# Substitutions in a minibinder against cyanobacterial transketolase

The starting design was a 78-residue minibinder modelled against transketolase from Cyanophyceae, whose sequence here may be a single domain. Its first strand paired with a target strand, and its first helix lay across that strand and the neighbouring loops.

Target sequence: MHLFSNRSKVLGALLTPLLLGAPVVAHEIETSTAGDVAATFHIEPSHHPTAGKPSTAWFALTRRGGQVIPLAQCNCQLAVYPVPYKAGKTPALIKPTLKSLDIERYKGIPAATITFLKAGMYELRLTGTAKPGANFQPFSLSYRVTVGG

Starting design: QITEIKVFANGKTKSLLAGEEYAFPFANLIMDLKAAKKKGASKAKINKIKEKLRKLAKKQGLKESKEQVEKIIAAILQ

Binder residues Ile2, Glu4 and Lys6 made backbone hydrogen bonds with the target's Ala26, His27 and Ile29. From the helix, Met31 reached between target Thr31, Gly35, Val37, Ala38 and Arg64. All structures and binding outcomes described here were computed, and none was measured.

## Arg30

The first mutant had arginine in place of the binder's Ile30, a helix residue resting on target Thr31. Predicted affinity fell sharply, and the starting design remained the running best. No reliable pose emerged, suggesting that a long, charged side chain fitted this spot poorly.

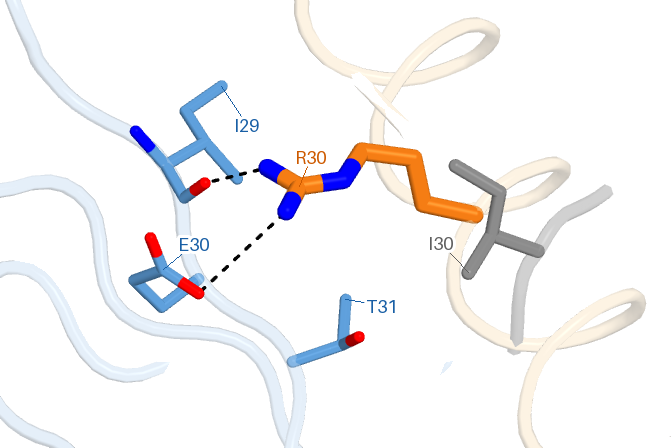
Arginine (orange) in place of Ile30 (gray), with target Ile29, Glu30 and Thr31 (blue). The close-ups each come from a single predicted structure, whose polar contacts are dashed; the text follows the consensus of the predictions, so the two can differ.

## Phe3, Leu4, Ser7 and Ser31

This mutant put phenylalanine in place of Thr3, leucine in place of Glu4, and serine in place of both Val7 and Met31. The first three lay along the target strand, while Met31 was the helix's broadest contact. The predicted loss was large. Strand pairing survived, but Ser31 gave up target Thr31, Val37 and Ala38, making lost packing a likely contributor.

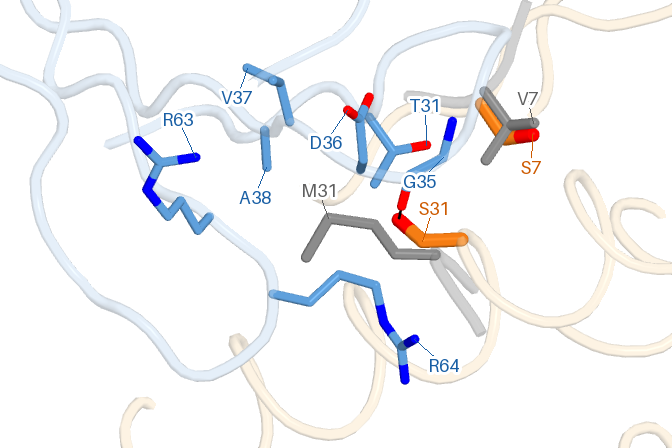
Serine in place of Met31 and Val7, with target Thr31, Gly35 and Arg64.

## Met2, Leu24, Glu28 and Val31

Methionine went in place of Ile2, leucine in place of Phe24, glutamate in place of Asn28 and valine in place of Met31. The old residues touched target Ala26, Ile29, Gly65 and the patch around Val37, respectively. Predicted affinity dropped steeply. With no dependable pose, the cause could not be traced.

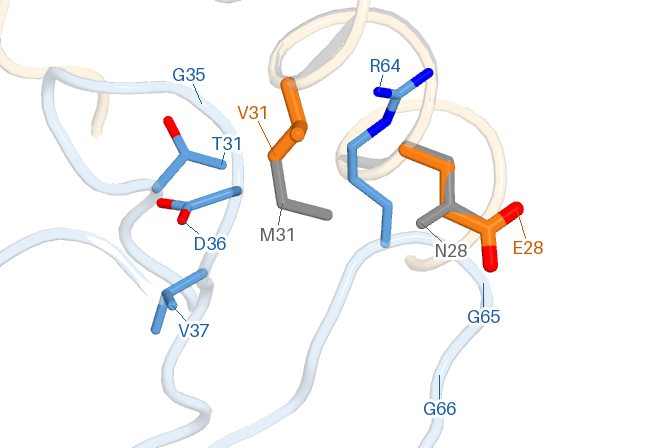
Valine in place of Met31 and glutamate in place of Asn28, overlaid on the earlier pose near target Val37, Arg64 and Gly65.

## Arg4 and Leu34

Arginine was put in place of Glu4, which sat near target Glu28, and leucine in place of Lys34, which hydrogen-bonded to target Thr31 and Ser32. A large predicted gain made this the running best, and both substitutions were carried forward.

Arg4 kept the strand pairing and lay against target Glu28, Leu34 rested on target Gly35, and binder Lys6 gained a salt bridge to target Glu30. Relief of repulsion between glutamates plausibly helped, although neither substitution was tested alone.

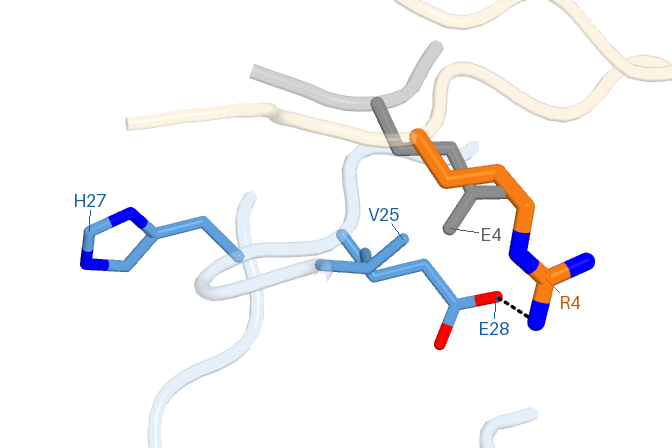
Arginine in place of Glu4, with target Val25, His27 and Glu28.

## Gly17

Glycine stood in place of Leu17, a second-strand residue without persistent target contact. This was expected to reduce affinity greatly, and the pose became uncertain. Contacts did not explain the loss, but flexible glycine may have destabilised the binder's own sheet.

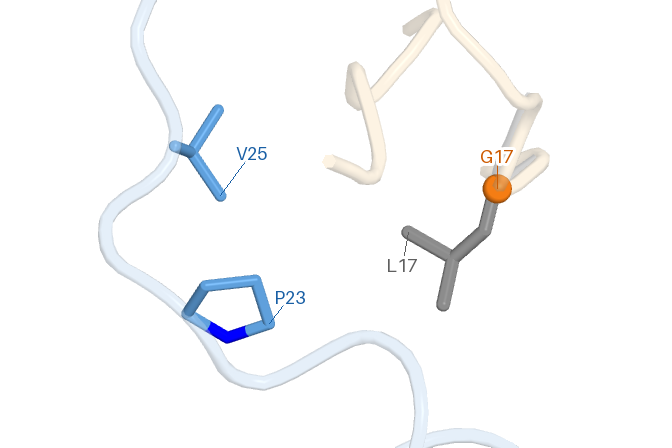
Glycine in place of Leu17, with target Pro23 and Val25.

## Asn8, Trp20, Leu27 and Phe31

This mutant carried asparagine in place of Phe8, tryptophan in place of Glu20, leucine in place of Ala27 and phenylalanine in place of Met31. Phe8 had touched target Thr33, Glu20 had no lasting partner, and Ala27 grazed the target strand near Met31's patch. Predicted affinity held about level. Asn8 hydrogen-bonded to target Glu30 and Thr31, Trp20 reached target His27, and Leu27 met target Ile29 and Ala38. Phe31 covered much the same surface as methionine. The new contacts may have been offset by the loss of binder Lys6's salt bridge to target Glu28 and binder Ile30's packing.

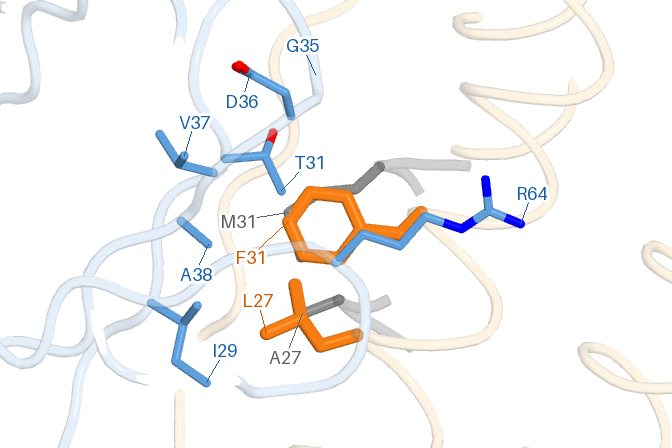
Phenylalanine in place of Met31 and leucine in place of Ala27, with target Ile29, Val37 and Ala38.

## Ala5, Tyr8, Leu27 and Arg31

Alanine went in place of Ile5, tyrosine in place of Phe8, leucine in place of Ala27 and arginine in place of Met31. Between them, the old residues touched target Ile29, Thr33 and the patch beside Arg64. Predicted affinity fell far, with no trustworthy pose. A positive charge near target Arg64 and a shrunken side chain over Ile29 were both possible causes.

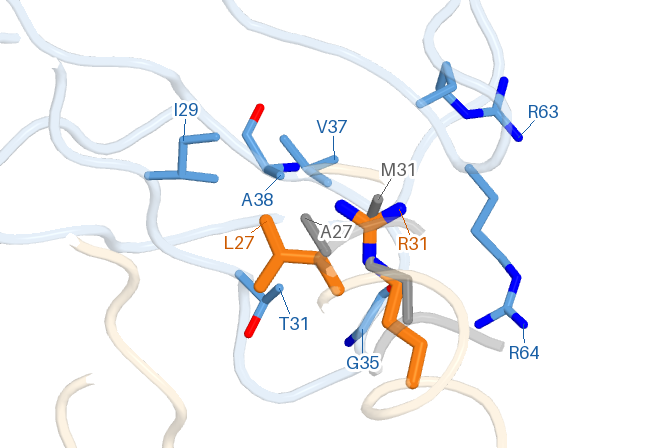
Arginine in place of Met31 and leucine in place of Ala27, with target Ile29, Val37 and Arg64.

## Tyr3, His6, Val23 and Gln35

Here tyrosine stood in place of Thr3, histidine in place of Lys6, valine in place of Ala23 and glutamine in place of Ala35. Thr3 had touched target His27 and Ile29, Lys6 formed salt bridges with target Glu28 and Glu30, and both alanines were marginal contacts. The result was a predicted loss. Gln35 hydrogen-bonded to target Gly35, but Tyr3 left target Ile29. His6, probably uncharged, lost both salt bridges, a likely part of the cost.

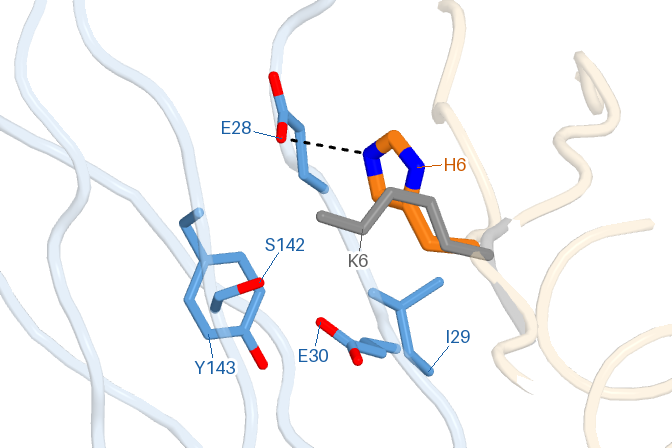
Histidine in place of Lys6, with target Glu28, Glu30 and Ser142.

## Val2, Ile6, Asn20 and Leu32

This mutant had valine in place of Ile2, isoleucine in place of Lys6, asparagine in place of Glu20 and leucine in place of Asp32. The first two had paired with the target backbone, while the others made little or no contact. A steep predicted loss followed, and no clear pose formed. Removing lysine from beside the target's glutamates may again have contributed.

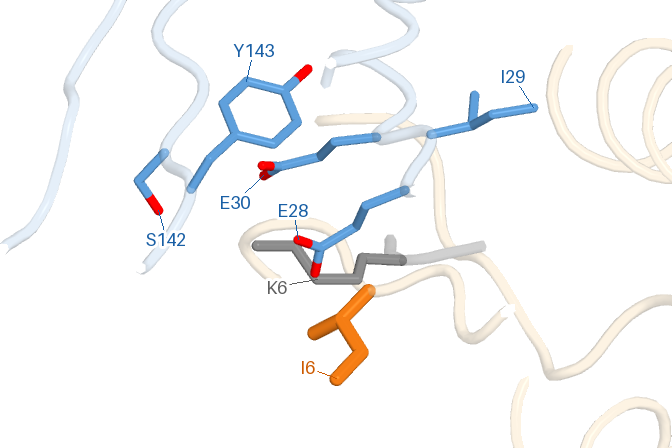
Isoleucine in place of Lys6, overlaid on the earlier pose near target Glu28 and Glu30.

## Phe1 and His30

Phenylalanine went in place of Gln1, which touched target Ala26, and histidine in place of Ile30, which touched target Thr31. Predicted affinity fell heavily. Phe1 kept its contact whereas His30 had none that lasted, pointing tentatively to position 30.

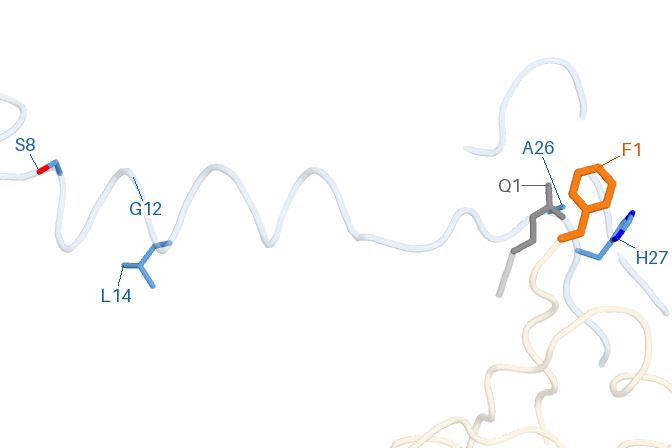
Phenylalanine in place of Gln1, with target Leu14, Ala26 and His27.

## Val3, Thr4, Lys8 and Glu24

The substitutions were valine in place of Thr3, threonine in place of Arg4, lysine in place of Phe8 and glutamate in place of Phe24. The old residues lay along the target from His27 to Thr33. Predicted affinity was essentially unchanged. Lys8 and Glu24 formed salt bridges with target Glu30 and Arg105, respectively, and Thr4 preserved the pairing. Position 4 apparently did not need a positive charge in this combination.

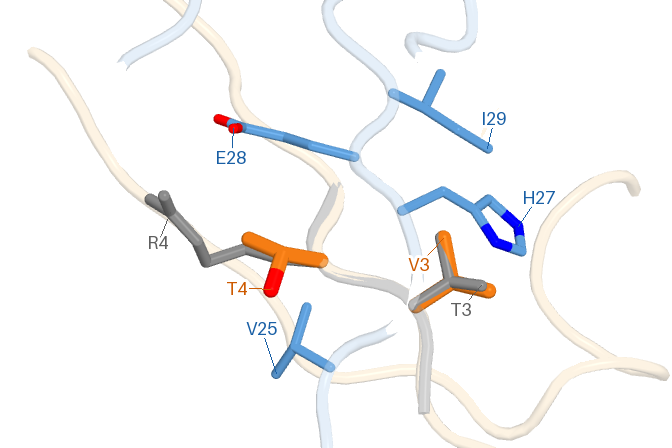
Threonine in place of Arg4 and valine in place of Thr3, with target His27, Glu28 and Ile29.

## Gln38

Glutamine was put in place of Lys38, a helix residue that brushed target Ala34. There was no clear predicted gain or loss. Gln38 sat more fully against that alanine, apparently too small a change to matter.

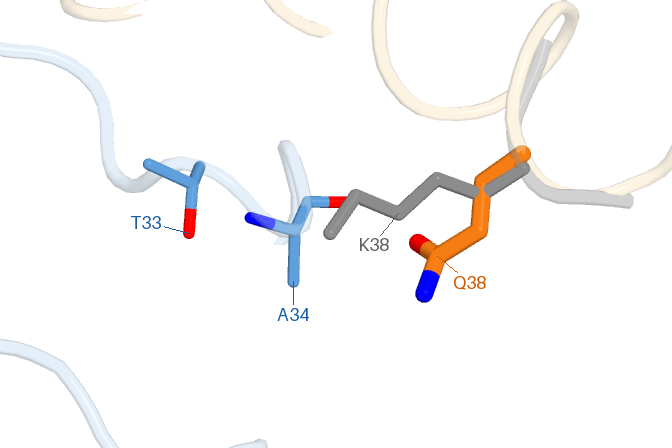
Glutamine in place of Lys38, with target Thr33 and Ala34.

## Val5 and Leu27

Valine stood in place of Ile5, which rested on target Ile29, and leucine in place of Ala27, which grazed target Ile29 and Thr31. The pair was expected to reduce affinity. Val5 kept its contact and Leu27 met target Ile29, Thr31 and Ala38, but binder Ile30 lost its packing. The leucine may have crowded its neighbour, a shift that an earlier combination had absorbed.

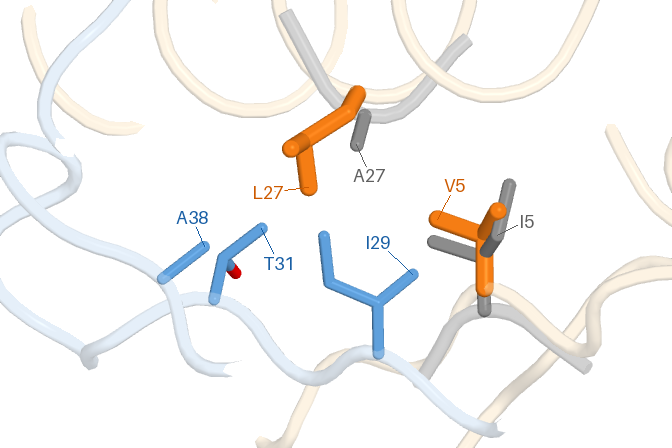
Leucine in place of Ala27 and valine in place of Ile5, with target Ile29, Thr31 and Ala38.

## Gln4, Val17, Ala30 and Leu35

This mutant put glutamine in place of Arg4, valine in place of Leu17, alanine in place of Ile30 and leucine in place of Ala35. Arg4 and Ile30 had lain against target Glu28 and Thr31, while the others made little or no contact. The predicted loss was large. Leu35 reached target Arg64, but Gln4 and Ala30 both lost their side-chain packing, which probably counted for more.

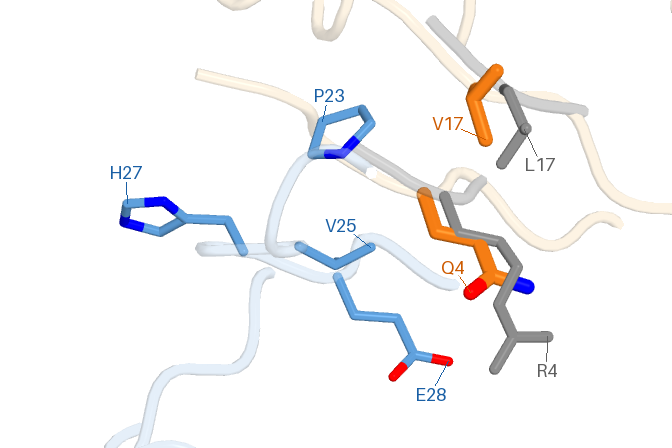
Glutamine in place of Arg4 and valine in place of Leu17, with target Pro23, His27 and Glu28.

## Phe1, Phe2, Val5 and Tyr24

Phenylalanine went in place of both Gln1 and Ile2, beside target Ala26, with valine in place of Ile5 and tyrosine in place of Phe24, both on target Ile29. Predicted affinity hardly moved. The phenylalanines reached target Pro23 and Val24, and Tyr24 hydrogen-bonded to target Thr40. Val5's looser contact with target Ile29 may have cancelled any benefit.

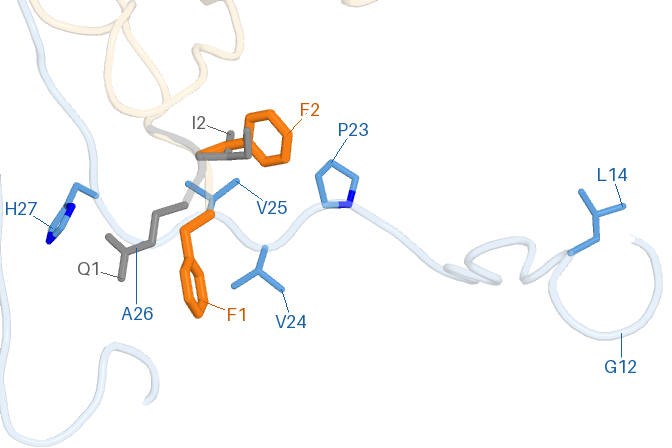
Phenylalanine in place of Ile2 and Gln1, with target Pro23, Val24 and Ala26.

## Met2

Methionine in place of Ile2, whose backbone bonded to target Ala26, was now tried alone. Predicted affinity rose, and Met2 joined Arg4 and Leu34 in the running best. Its backbone also hydrogen-bonded to target Val24, so longer strand pairing was a likely reason.

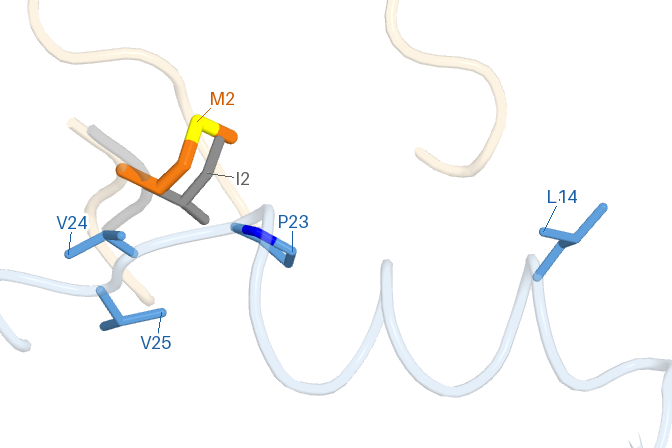
Methionine in place of Ile2, with target Pro23, Val24 and Val25.

## Lys8, Ser32, Arg38 and Glu71

This mutant had lysine in place of Phe8, serine in place of Asp32, arginine in place of Lys38 and glutamate in place of Lys71. Phe8 had skimmed target Glu30 and Thr33, Asp32 formed a salt bridge with target Arg64, Lys38 brushed target Ala34, and Lys71 had no lasting contact. The set was expected to enhance affinity, and all four entered the running best.

Lys8 formed a salt bridge with target Glu30 and a hydrogen bond with Ser142, despite the target's nearby Arg125. Arg38 hydrogen-bonded to the backbone of target Ala34. These contacts may have outweighed the salt bridge lost at position 32, though Lys8 had earlier appeared in a neutral combination.

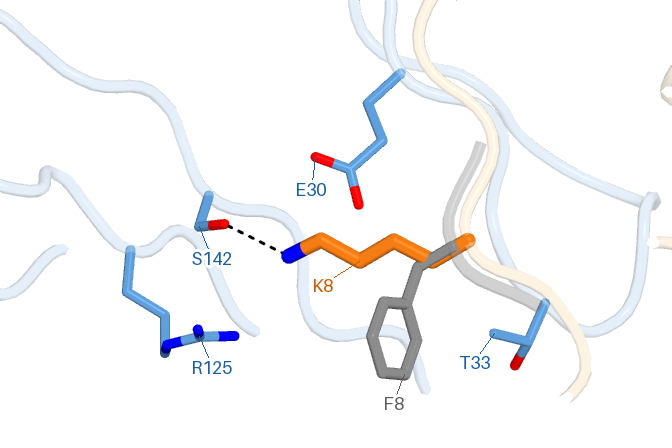
Lysine in place of Phe8, with target Glu30, Arg125 and Ser142.

## Tyr3

Tyrosine stood in place of Thr3, which touched target His27 and Ile29. Predicted affinity stayed much the same. The ring met the same partners, so extra bulk seemed to add little.

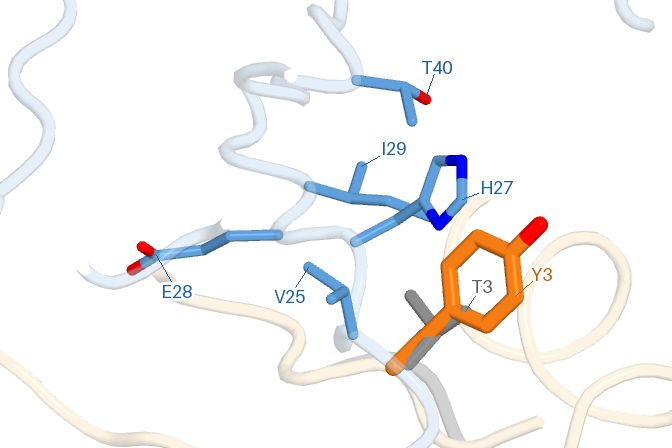
Tyrosine in place of Thr3, with target His27, Ile29 and Thr40.

## Asn4 and Ser31

Asparagine went in place of Arg4, which paired with target His27 and Ile29, and serine in place of Met31, which covered the patch around target Val37. Predicted affinity fell sharply. Asn4 lost the backbone bonds, consistent with asparagine's low strand preference, and Ser31 scarcely reached the target. Either could have driven the loss.

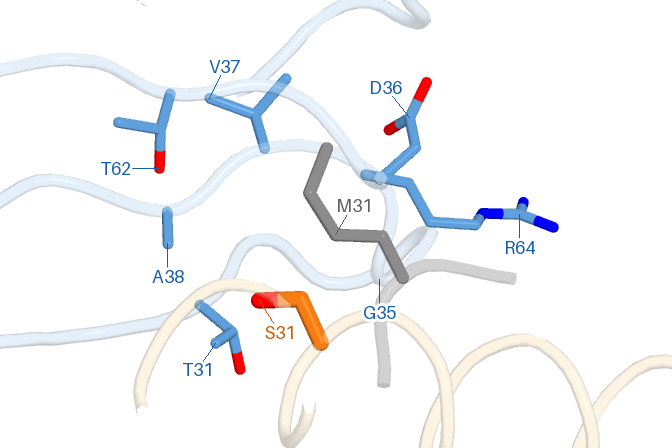
Serine in place of Met31, with target Thr31, Gly35, Val37 and Arg64.

## The resulting design

The overall best carried Met2, Arg4, Lys8, Ser32, Leu34, Arg38 and Glu71. It had a confidently modelled interface and a large predicted gain over the start.

Final design: QMTRIKVKANGKTKSLLAGEEYAFPFANLIMSLLAAKRKGASKAKINKIKEKLRKLAKKQGLKESKEQVEEIIAAILQ

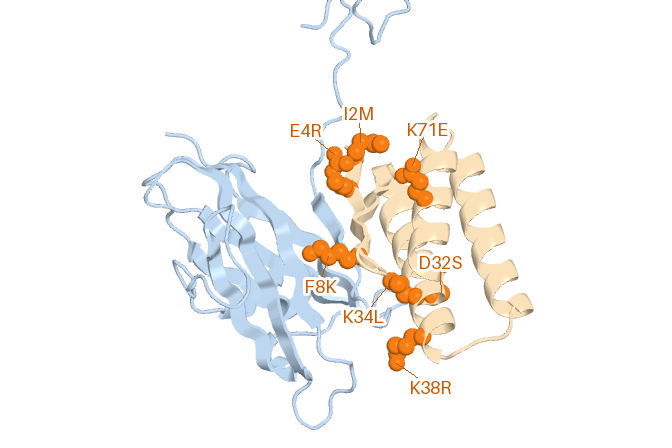
The whole final complex, with the target pale blue, the binder pale orange and the substituted side chains as orange spheres.

## What the predictions favored

The predictions favored a first strand paired with the target from Val24 to Thr31 through binder positions 2, 4 and 6. Methionine suited position 2. The target's Glu28 and Glu30 appeared best matched by lysine at binder position 6, perhaps another at 8, and a non-acidic, strand-compatible residue such as arginine or threonine at 4. Position 3 was permissive.

On the binder's helix, the predictions favored isoleucine at 30 and a large hydrophobic side chain at 31, either methionine or, in one combination, phenylalanine. Leucine at 34 and arginine at 38 accompanied predicted gains but were never isolated.

The clearest things to avoid were arginine at 30 and glycine at 17, each a large predicted loss on its own. Evidence from combinations also argued against replacing Lys6, putting histidine or alanine at 30, or putting a small or positively charged residue at 31.